Substitutions in an antibody Fv against the BEN domain of vaccinia virus OPG067

On the BEN domain of vaccinia virus protein OPG067, this antibody Fv covers a valine-bearing stretch near the start of the chain, a proline-containing loop, and a helix face that mixes hydrophobic and charged side chains. All structures and binding effects here are computed, not measured at the bench.

Target: EEDTLFIKQMVEQCVTSQELVEKVLKILFRDLFKSGEYKAYRYDDDVENGFIGLDTLKLNIVHDIVEPCMPVRRPVAKILCKEMVNKYFENPLHII

Starting Fv: VH: EVQLVQSGAEVKKPGSSVKVSCKASGGTSKYHYDSWVRQAPGQGLEWMGVIIAQADSIDYAQKFQGRVTITADESTSTAYMELSSLRSEDTAVYYCARYALLTPNGEVQYWGQGTLVTVSS VL: NFMLTQPHSVSESPGKTVTISCTRSSGDIGSNFVQWYQQRPGSAPTTVIYRNKFRASGVPDRFSGSIDSSSNSASLTISGLKTEDEADYYCQSLDRSVFTWVFGGGTKLTVL

A model of the two together, with the target as the first chain:
Amino acid sequence: EEDTLFIKQMVEQCVTSQELVEKVLKILFRDLFKSGEYKAYRYDDDVENGFIGLDTLKLNIVHDIVEPCMPVRRPVAKILCKEMVNKYFENPLHII
Amino acid sequence: EVQLVQSGAEVKKPGSSVKVSCKASGGTSKYHYDSWVRQAPGQGLEWMGVIIAQADSIDYAQKFQGRVTITADESTSTAYMELSSLRSEDTAVYYCARYALLTPNGEVQYWGQGTLVTVSS
Amino acid sequence: NFMLTQPHSVSESPGKTVTISCTRSSGDIGSNFVQWYQQRPGSAPTTVIYRNKFRASGVPDRFSGSIDSSSNSASLTISGLKTEDEADYYCQSLDRSVFTWVFGGGTKLTVL
């Protein structure tokens, strides 16, 4: 109930879907960003390029919050959300 | 900022088809949502369908299913709407509209100038 | 499926404030973002409000959008009316259950 209200307020304050994803990621993966370990993580495991996949339970939460805010069908929303997650982990702005 | 320029007005006979083009310039978004909306004389806006070419996603309004085909050519940044089996009630101004996804400038829909299609015998 | 209902017309004097309503017939108005478009005579529509309340670039701050859950409606409010505000105004929202863009019927604003 309180979490639902917090999420609703966060959604209402964001001008874009990218901004919403970034806020949700900062909350869910706070420790990775604080420690600098985020640099080793991406959406999926990628052994060839040395990336560790993000926690799937947390990623499901990201999808559940962000996808309903996008004016596209769910499969497309999933693709875009994954791209936004990777974009942020690749070059996060204003973490510190 | 995105600018949309549509093809010129057309006069068509009943039973024929029309294909309207919409060329985009500007904008940096990898993904965009290209809608088609029409407006009969003195009437409101009527949604026809949408394409997201970069994700192979196409949706049509039920009213137009079977008569409308929406396509895109990414190499020329141009979307197309083709309406077949034209009738006099298809006389309208046809608009394209683009909604750029994943843009830092907000998720605003930009509109083309409109294309008048007149269906008369 | 839902419909968006707007008054057919509204009028008000220059300098005054007008509010155009957009009432959703079923389901919660807050379920999907509401957009507002302005269409001057002979011109294409332009976006004035997106995501319920954000102004598109170049739109004066006298235009505002809001949502009211109790009346299940969205509103476009124009303060300090000017003669150039005379236009048709359309609300729009997505019906996710059938993935259809729903437009309101449009409201003709006359500035007397």
């Amino acid at each position: 109930e309180e979490d639902t209200l917090f999420i609703k307020q966060m959604v209402e304050q964001c001008v874009t879907s990218q901004e919403l994803v970034e806020k949700v990621l900062k909350i869910l993966f706070r420790d990775l960003f604080k420690s600098g370990e985020y640099k080793a993580y991406r959406y999926d495991d990628d052994v060839e390029n040395g990336f560790i996949g993000l926690d799937t339970l947390k990623l499901n939460i990201v999808h559940d919050i962000v996808e309903p805010c996008m004016p596209v069908r769910r499969p497309v929303a999933k693709i875009l959300c994954k791209e936004m997650v990777n974009k942020y982990f690749e070059n996060p702005l204003h973490i510190i | 900022e995105v600018q949309l320029v549509q093809s010129g007005a057309e006069v068509k006979k009943p039973g024929s088809s029309v294909k309207v083009s919409c060329k985009a310039s500007g904008g940096t978004s990898k993904y965009h949502y290209d809608s088609w909306v029409r407006q009969a004389p003195g009437q409101g806006l009527e949604w026809m369908g949408v394409i997201i070419a970069q994700a192979d996603s196409i949706d049509y309004a039920q009213k137009f299913q079977g008569r409308v085909t929406i396509t895109a050519d990414e190499s020329t940044s141009t979307a197309y709407m083709e309406l077949s089996s034209l009738r006099s009630e298809d006389t309208a101004v046809y608009y394209c509209a683009r909604y750029a996804l994943l843009t830092p400038n907000g998720e605003v829909q930009y509109w083309g100038q409109g294309t008048l299609v007149t269906v008369s015998s | 499926n839902f419909m968006l209902t707007q008054p057919h017309s509204v009028s008000e004097s220059p300098g005054k404030t007008v509010t155009i309503s957009c009432t959703r017939s079923s389901g919660d108005i807050g379920s999907n973002f509401v957009q507002w478009y302005q269409q001057r005579p002979g011109s294409a529509p332009t976006t004035v409000i997106y995501r319920n309340k954000f102004r598109a670039s170049g739109v004066p701050d006298r235009f505002s959008g809001s949502i009211d859950s109790s009346s299940n409606s969205a509103s476009l409010t124009i303060s300090g009316l000017k003669t150039e505000d005379e236009a048709d105004y359309y609300c729009q929202s997505l019906d996710r259950s059938v993935f259809t863009w729903v437009f309101g019927g449009g409201t003709k604003l006359t500035v007397l």

Numbering is sequential along each chain, not by an antibody scheme. Binder residues are marked heavy or light, and unmarked residues are the target's.

The first mutant, heavy Thr103Tyr + light Tyr50Ile + light Val98Gly, ranks far worse than the start. Originally, heavy Thr103 grazes Thr16, light Tyr50 rests on Val15, and light Val98 makes no lasting contact. The mutant cannot be placed reliably, so crowding by the new tyrosine and loss of cover over Val15 are only possibilities.

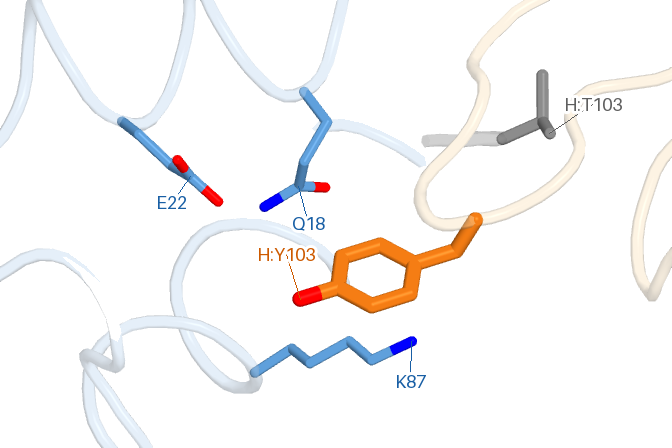
Heavy Thr103Tyr with Gln18, Glu22 and Lys87; in close-ups the old side chain is gray, the new one orange and target residues blue. Only one of the repeated predictions is pictured each time, with dashes for its possible hydrogen bonds; a bond that most other predictions lack is treated as absent in the text.

Heavy Tyr31Leu is predicted to bind more weakly than the start. The tyrosine lies against Leu80 and Glu83 and hydrogen-bonds to the glutamate, whereas leucine touches Leu80 and Met84. Heavy Gln54 picks up a hydrogen bond to Glu83, but heavy Lys30 loses its salt bridge there and heavy Leu102 leaves Met84. An aromatic ring seems to fit this helix face better.

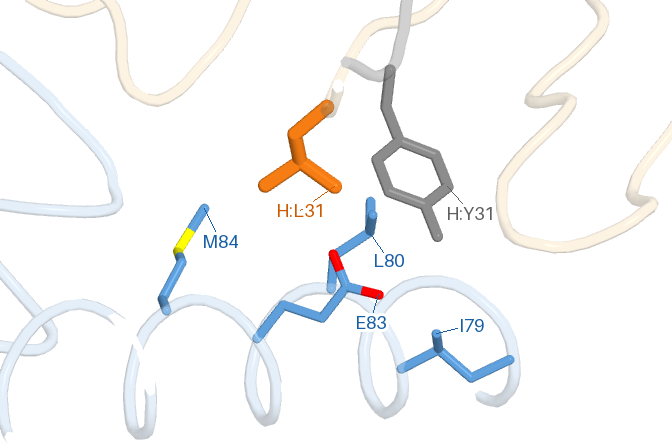
Heavy Tyr31Leu with Ile79, Leu80, Glu83 and Met84.

With heavy Ser57His + heavy Leu102Ile + light Trp101Phe, predicted binding is stronger, and this becomes the running best. In CDR-H2, histidine meets Arg73 and Val76, where serine only brushed Val76. In CDR-H3, isoleucine extends the contact from Met84 to Leu80 and Glu83. In CDR-L3, phenylalanine reaches Pro71, whereas tryptophan had no steady partner. Fuller packing probably explains the gain, though no single substitution can claim it.

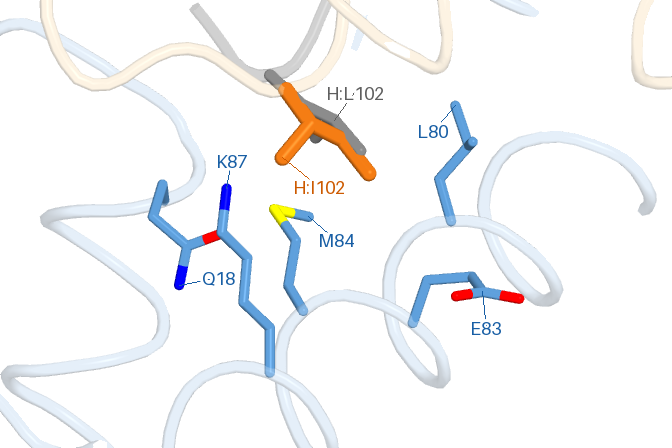
Heavy Leu102Ile with Gln18, Leu80, Glu83, Met84 and Lys87.

Heavy Ile102Asp is predicted to destabilize the complex severely. Aspartate forms a salt bridge with Lys87 but gives up the packing against Leu80, Glu83 and Met84. The ion pair apparently cannot pay for putting a carboxylate where a nonpolar side chain covered leucine and methionine.

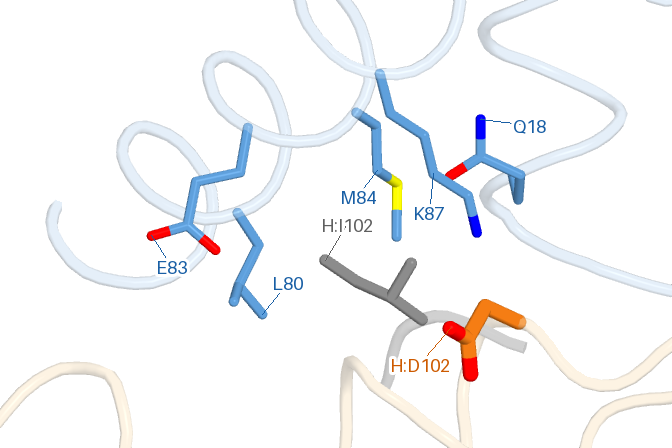
Heavy Ile102Asp with Gln18, Leu80, Glu83, Met84 and Lys87.

Light Phe33Leu + light Tyr50Asn + light Phe99Asp ranks far below the running best. Beforehand, light Phe33 covers Val11 and Cys69, light Tyr50 covers Val15, and light Phe99 lies along Pro71, Val72 and Arg73. No dependable arrangement emerges afterward. Stripping rings from largely nonpolar patches is a plausible cause, but their shares cannot be separated.

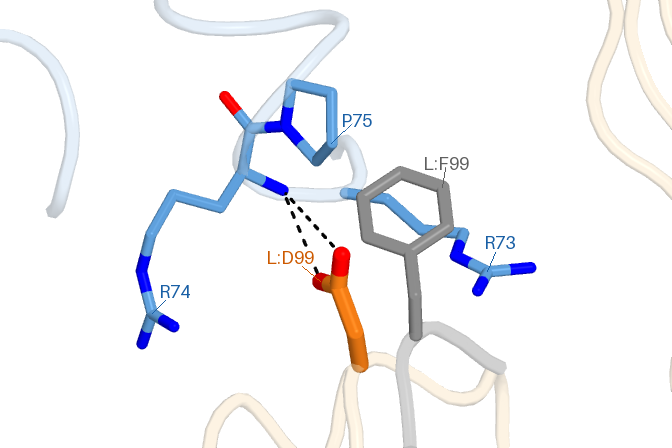
Light Phe99Asp with Arg73, Arg74 and Pro75, the old binder laid onto the new pose.

Heavy Pro104Asp is predicted to bind more tightly and is carried forward. The proline hardly reaches Thr16, while aspartate forms a salt bridge with Lys87, which seems to outweigh the like charge of nearby Glu22. This time the lysine is engaged with heavy Ile102 still on its hydrophobic patch.

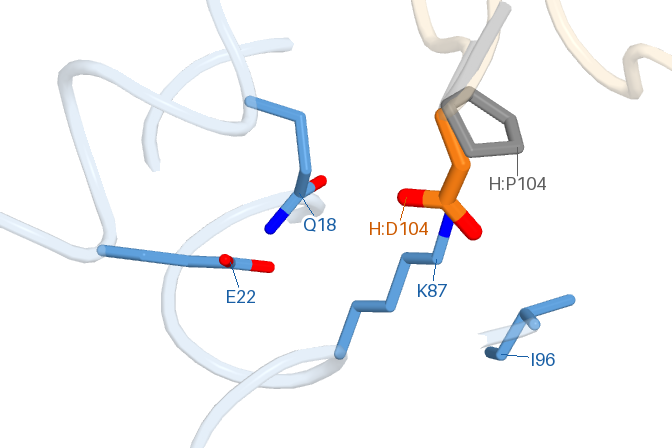
Heavy Pro104Asp with Gln18, Glu22, Lys87 and Ile96.

Heavy Gln109Glu + light Lys53Arg + light Phe54His ranks about level with the running best and is not kept. Heavy position 109 stays out of steady contact. Light Arg53 replaces a hydrogen bond to the Glu12 backbone with a salt bridge to that residue. Light His54 bonds to that backbone and keeps Gln13 and Val15, but loses Cys14. These exchanges may simply cancel.

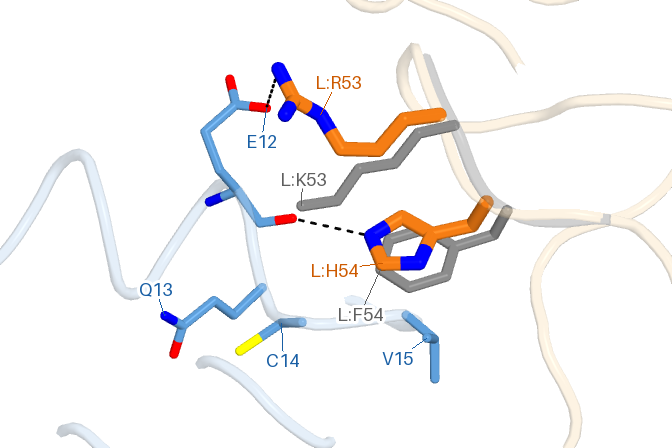
Light Phe54His and light Lys53Arg with Glu12, Gln13, Cys14 and Val15.

Heavy Tyr31Phe + heavy Thr103Ser + light Phe54His leaves predicted binding essentially unchanged, so the running best stands. Heavy Phe31 sits on Leu80 and Glu83 as tyrosine did. Heavy Ser103 trades packing against Thr16 for a hydrogen bond from its own backbone, and the histidine again exchanges some packing for the Glu12 backbone.

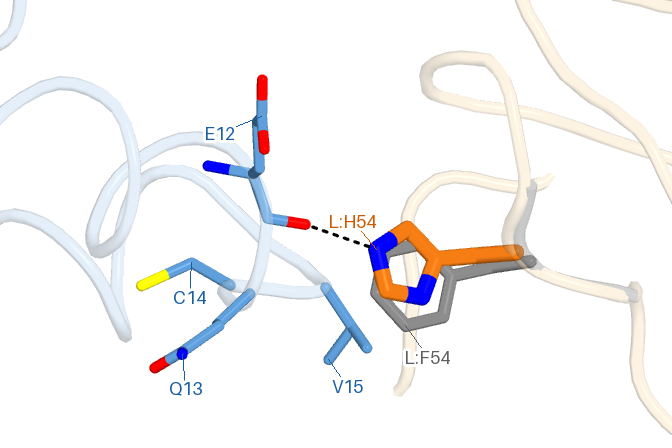
Light Phe54His with Glu12, Gln13, Cys14 and Val15.

Light Phe54His alone also ranks about the same and is not adopted. The CDR-L2 ring stays on Val15, releases Gln13 and Cys14, and hydrogen-bonds to the Glu12 backbone. Seen in isolation, this looks like an even trade.

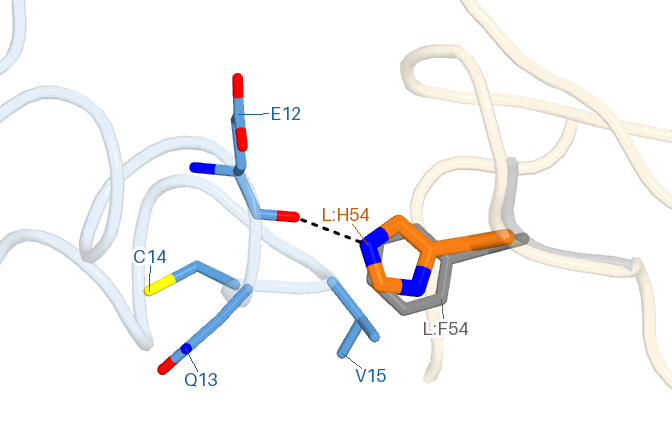
Light Phe54His beside target residues Glu12 through Val15.

Heavy Tyr31Phe + heavy Tyr99Leu is predicted to stabilize the complex slightly and becomes the running best. Heavy Phe31 keeps Leu80 and Glu83, suggesting that the hydroxyl is dispensable. Heavy Leu99 only skims Pro71, against which the tyrosine packed. The contacts do not explain the small gain.

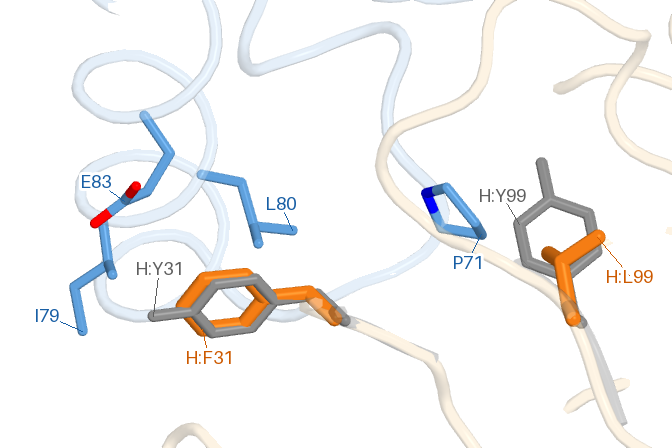
Heavy Tyr31Phe and heavy Tyr99Leu with Pro71, Ile79, Leu80 and Glu83.

For heavy Asn105Tyr + light Phe54His, predicted binding is weaker. Either residue at heavy 105 only grazes Thr16, and the histidine makes its familiar bond to Glu12. Nearby, however, heavy Leu101 loses Val72 and heavy Thr103 loses its backbone hydrogen bond to Thr16. Since the histidine was neutral earlier, the tyrosine is the likelier cause, perhaps by shifting CDR-H3.

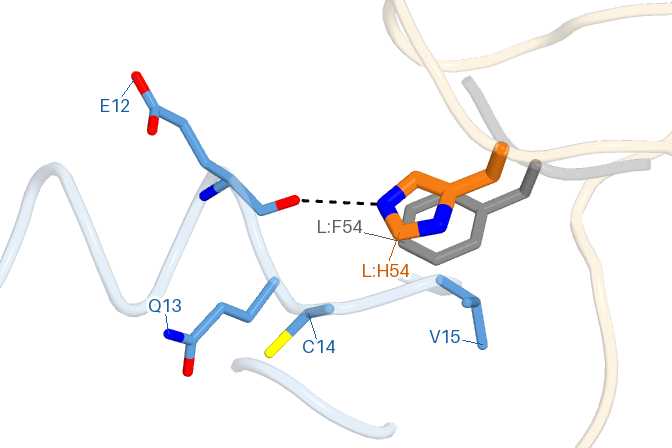
Light Phe54His with Glu12, Gln13, Cys14 and Val15.

Heavy Ile102Tyr + heavy Thr103Tyr + light Phe54Ser ranks far worse. Heavy Tyr102 keeps Leu80 and Met84, exchanges Glu83 for Gln18, and bonds to the Leu80 backbone. Heavy Tyr103 nearly lets go of Thr16, light Ser54 abandons Cys14 and Val15, and heavy Leu101 comes off Val72 and Leu80. Both added bulk in CDR-H3 and the missing light-chain ring may contribute.

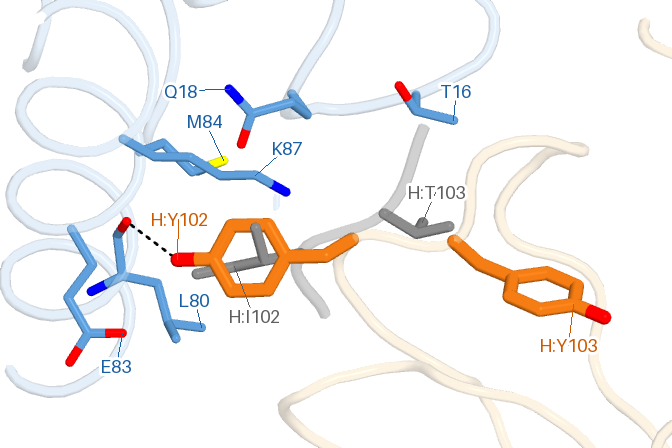
Heavy Ile102Tyr and heavy Thr103Tyr with Thr16, Gln18, Leu80, Glu83, Met84 and Lys87.

Light Phe54Met + light Phe99Gln is predicted to bind far more weakly. It removes one ring from Cys14 and Val15 and another from Pro71, Val72 and Arg73. Flexible side chains may replace those flat surfaces poorly, but the modelled complex is too uncertain to show new contacts.

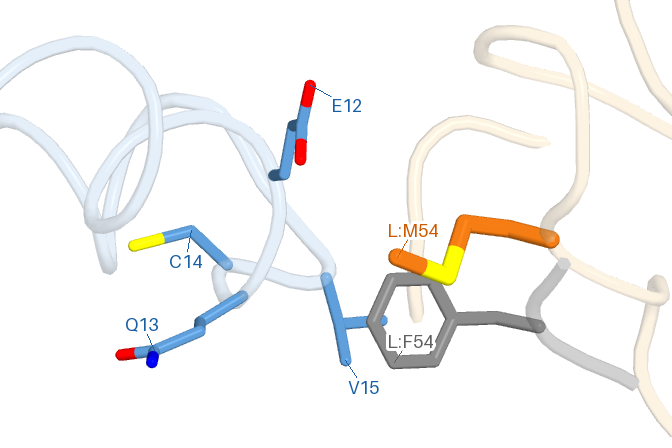
Light Phe54Met with Glu12, Gln13, Cys14 and Val15.

Heavy Asp104Pro, a reversion, ranks far worse than the running best. The carboxylate that paired with Lys87 is gone, and the Fv no longer settles convincingly on the target. Earlier designs tolerated this proline, so the salt bridge alone may not explain so large a drop.

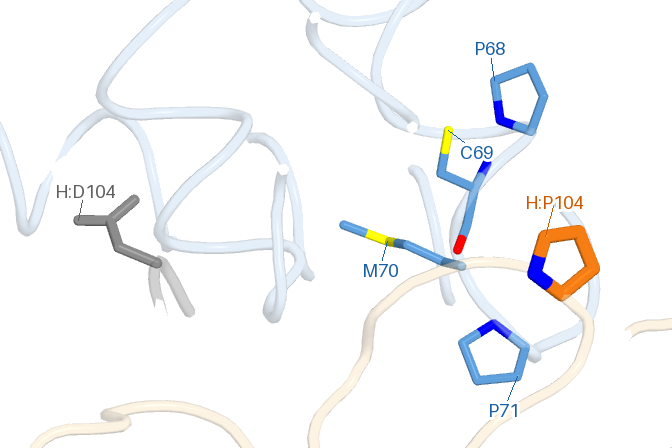
Heavy Asp104Pro with Pro68, Cys69, Met70 and Pro71, the old binder laid onto the new pose.

The best design overall carries heavy Tyr31Phe + heavy Ser57His + heavy Tyr99Leu + heavy Leu102Ile + heavy Pro104Asp + light Trp101Phe. It ranks far better than the start, and its interface is confidently predicted.

Final Fv: VH: EVQLVQSGAEVKKPGSSVKVSCKASGGTSKFHYDSWVRQAPGQGLEWMGVIIAQADHIDYAQKFQGRVTITADESTSTAYMELSSLRSEDTAVYYCARLALITDNGEVQYWGQGTLVTVSS VL: NFMLTQPHSVSESPGKTVTISCTRSSGDIGSNFVQWYQQRPGSAPTTVIYRNKFRASGVPDRFSGSIDSSSNSASLTISGLKTEDEADYYCQSLDRSVFTFVFGGGTKLTVL

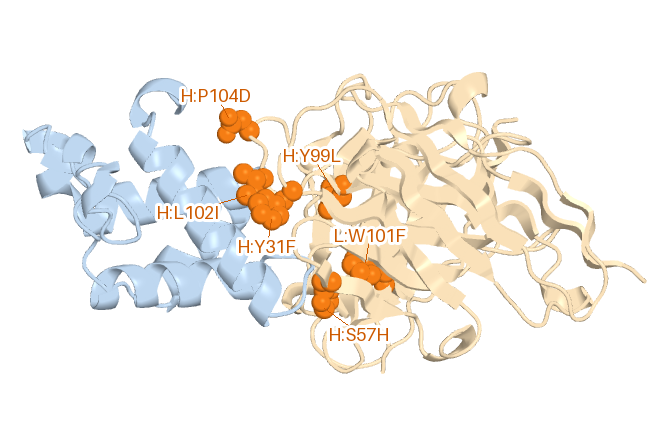
The whole final complex, target pale blue and binder pale orange, with side chains that differ from the start as orange spheres.

On the target's Leu80 to Lys87 helix face, the predictions favor an aromatic ring at heavy 31, a branched hydrophobic residue at heavy 102, and a carboxylate at heavy 104 to meet the lysine. From Pro71 to Val76, they favor designs with phenylalanines at light 99 and 101 and histidine at heavy 57, although these were only varied in combination. Around Val11 and Val15, the preferred designs keep rings at light 33, 50 and 54, the last either phenylalanine or histidine. Polar contacts from heavy Asp59 to Arg73, heavy Glu107 to Ser17, and light Arg51 and light Arg96 to the target backbone persist but are untested. The predictions argue against aspartate at heavy 102, leucine at heavy 31, and combinations that add tyrosines to the middle of CDR-H3 or strip the light chain's contacting rings.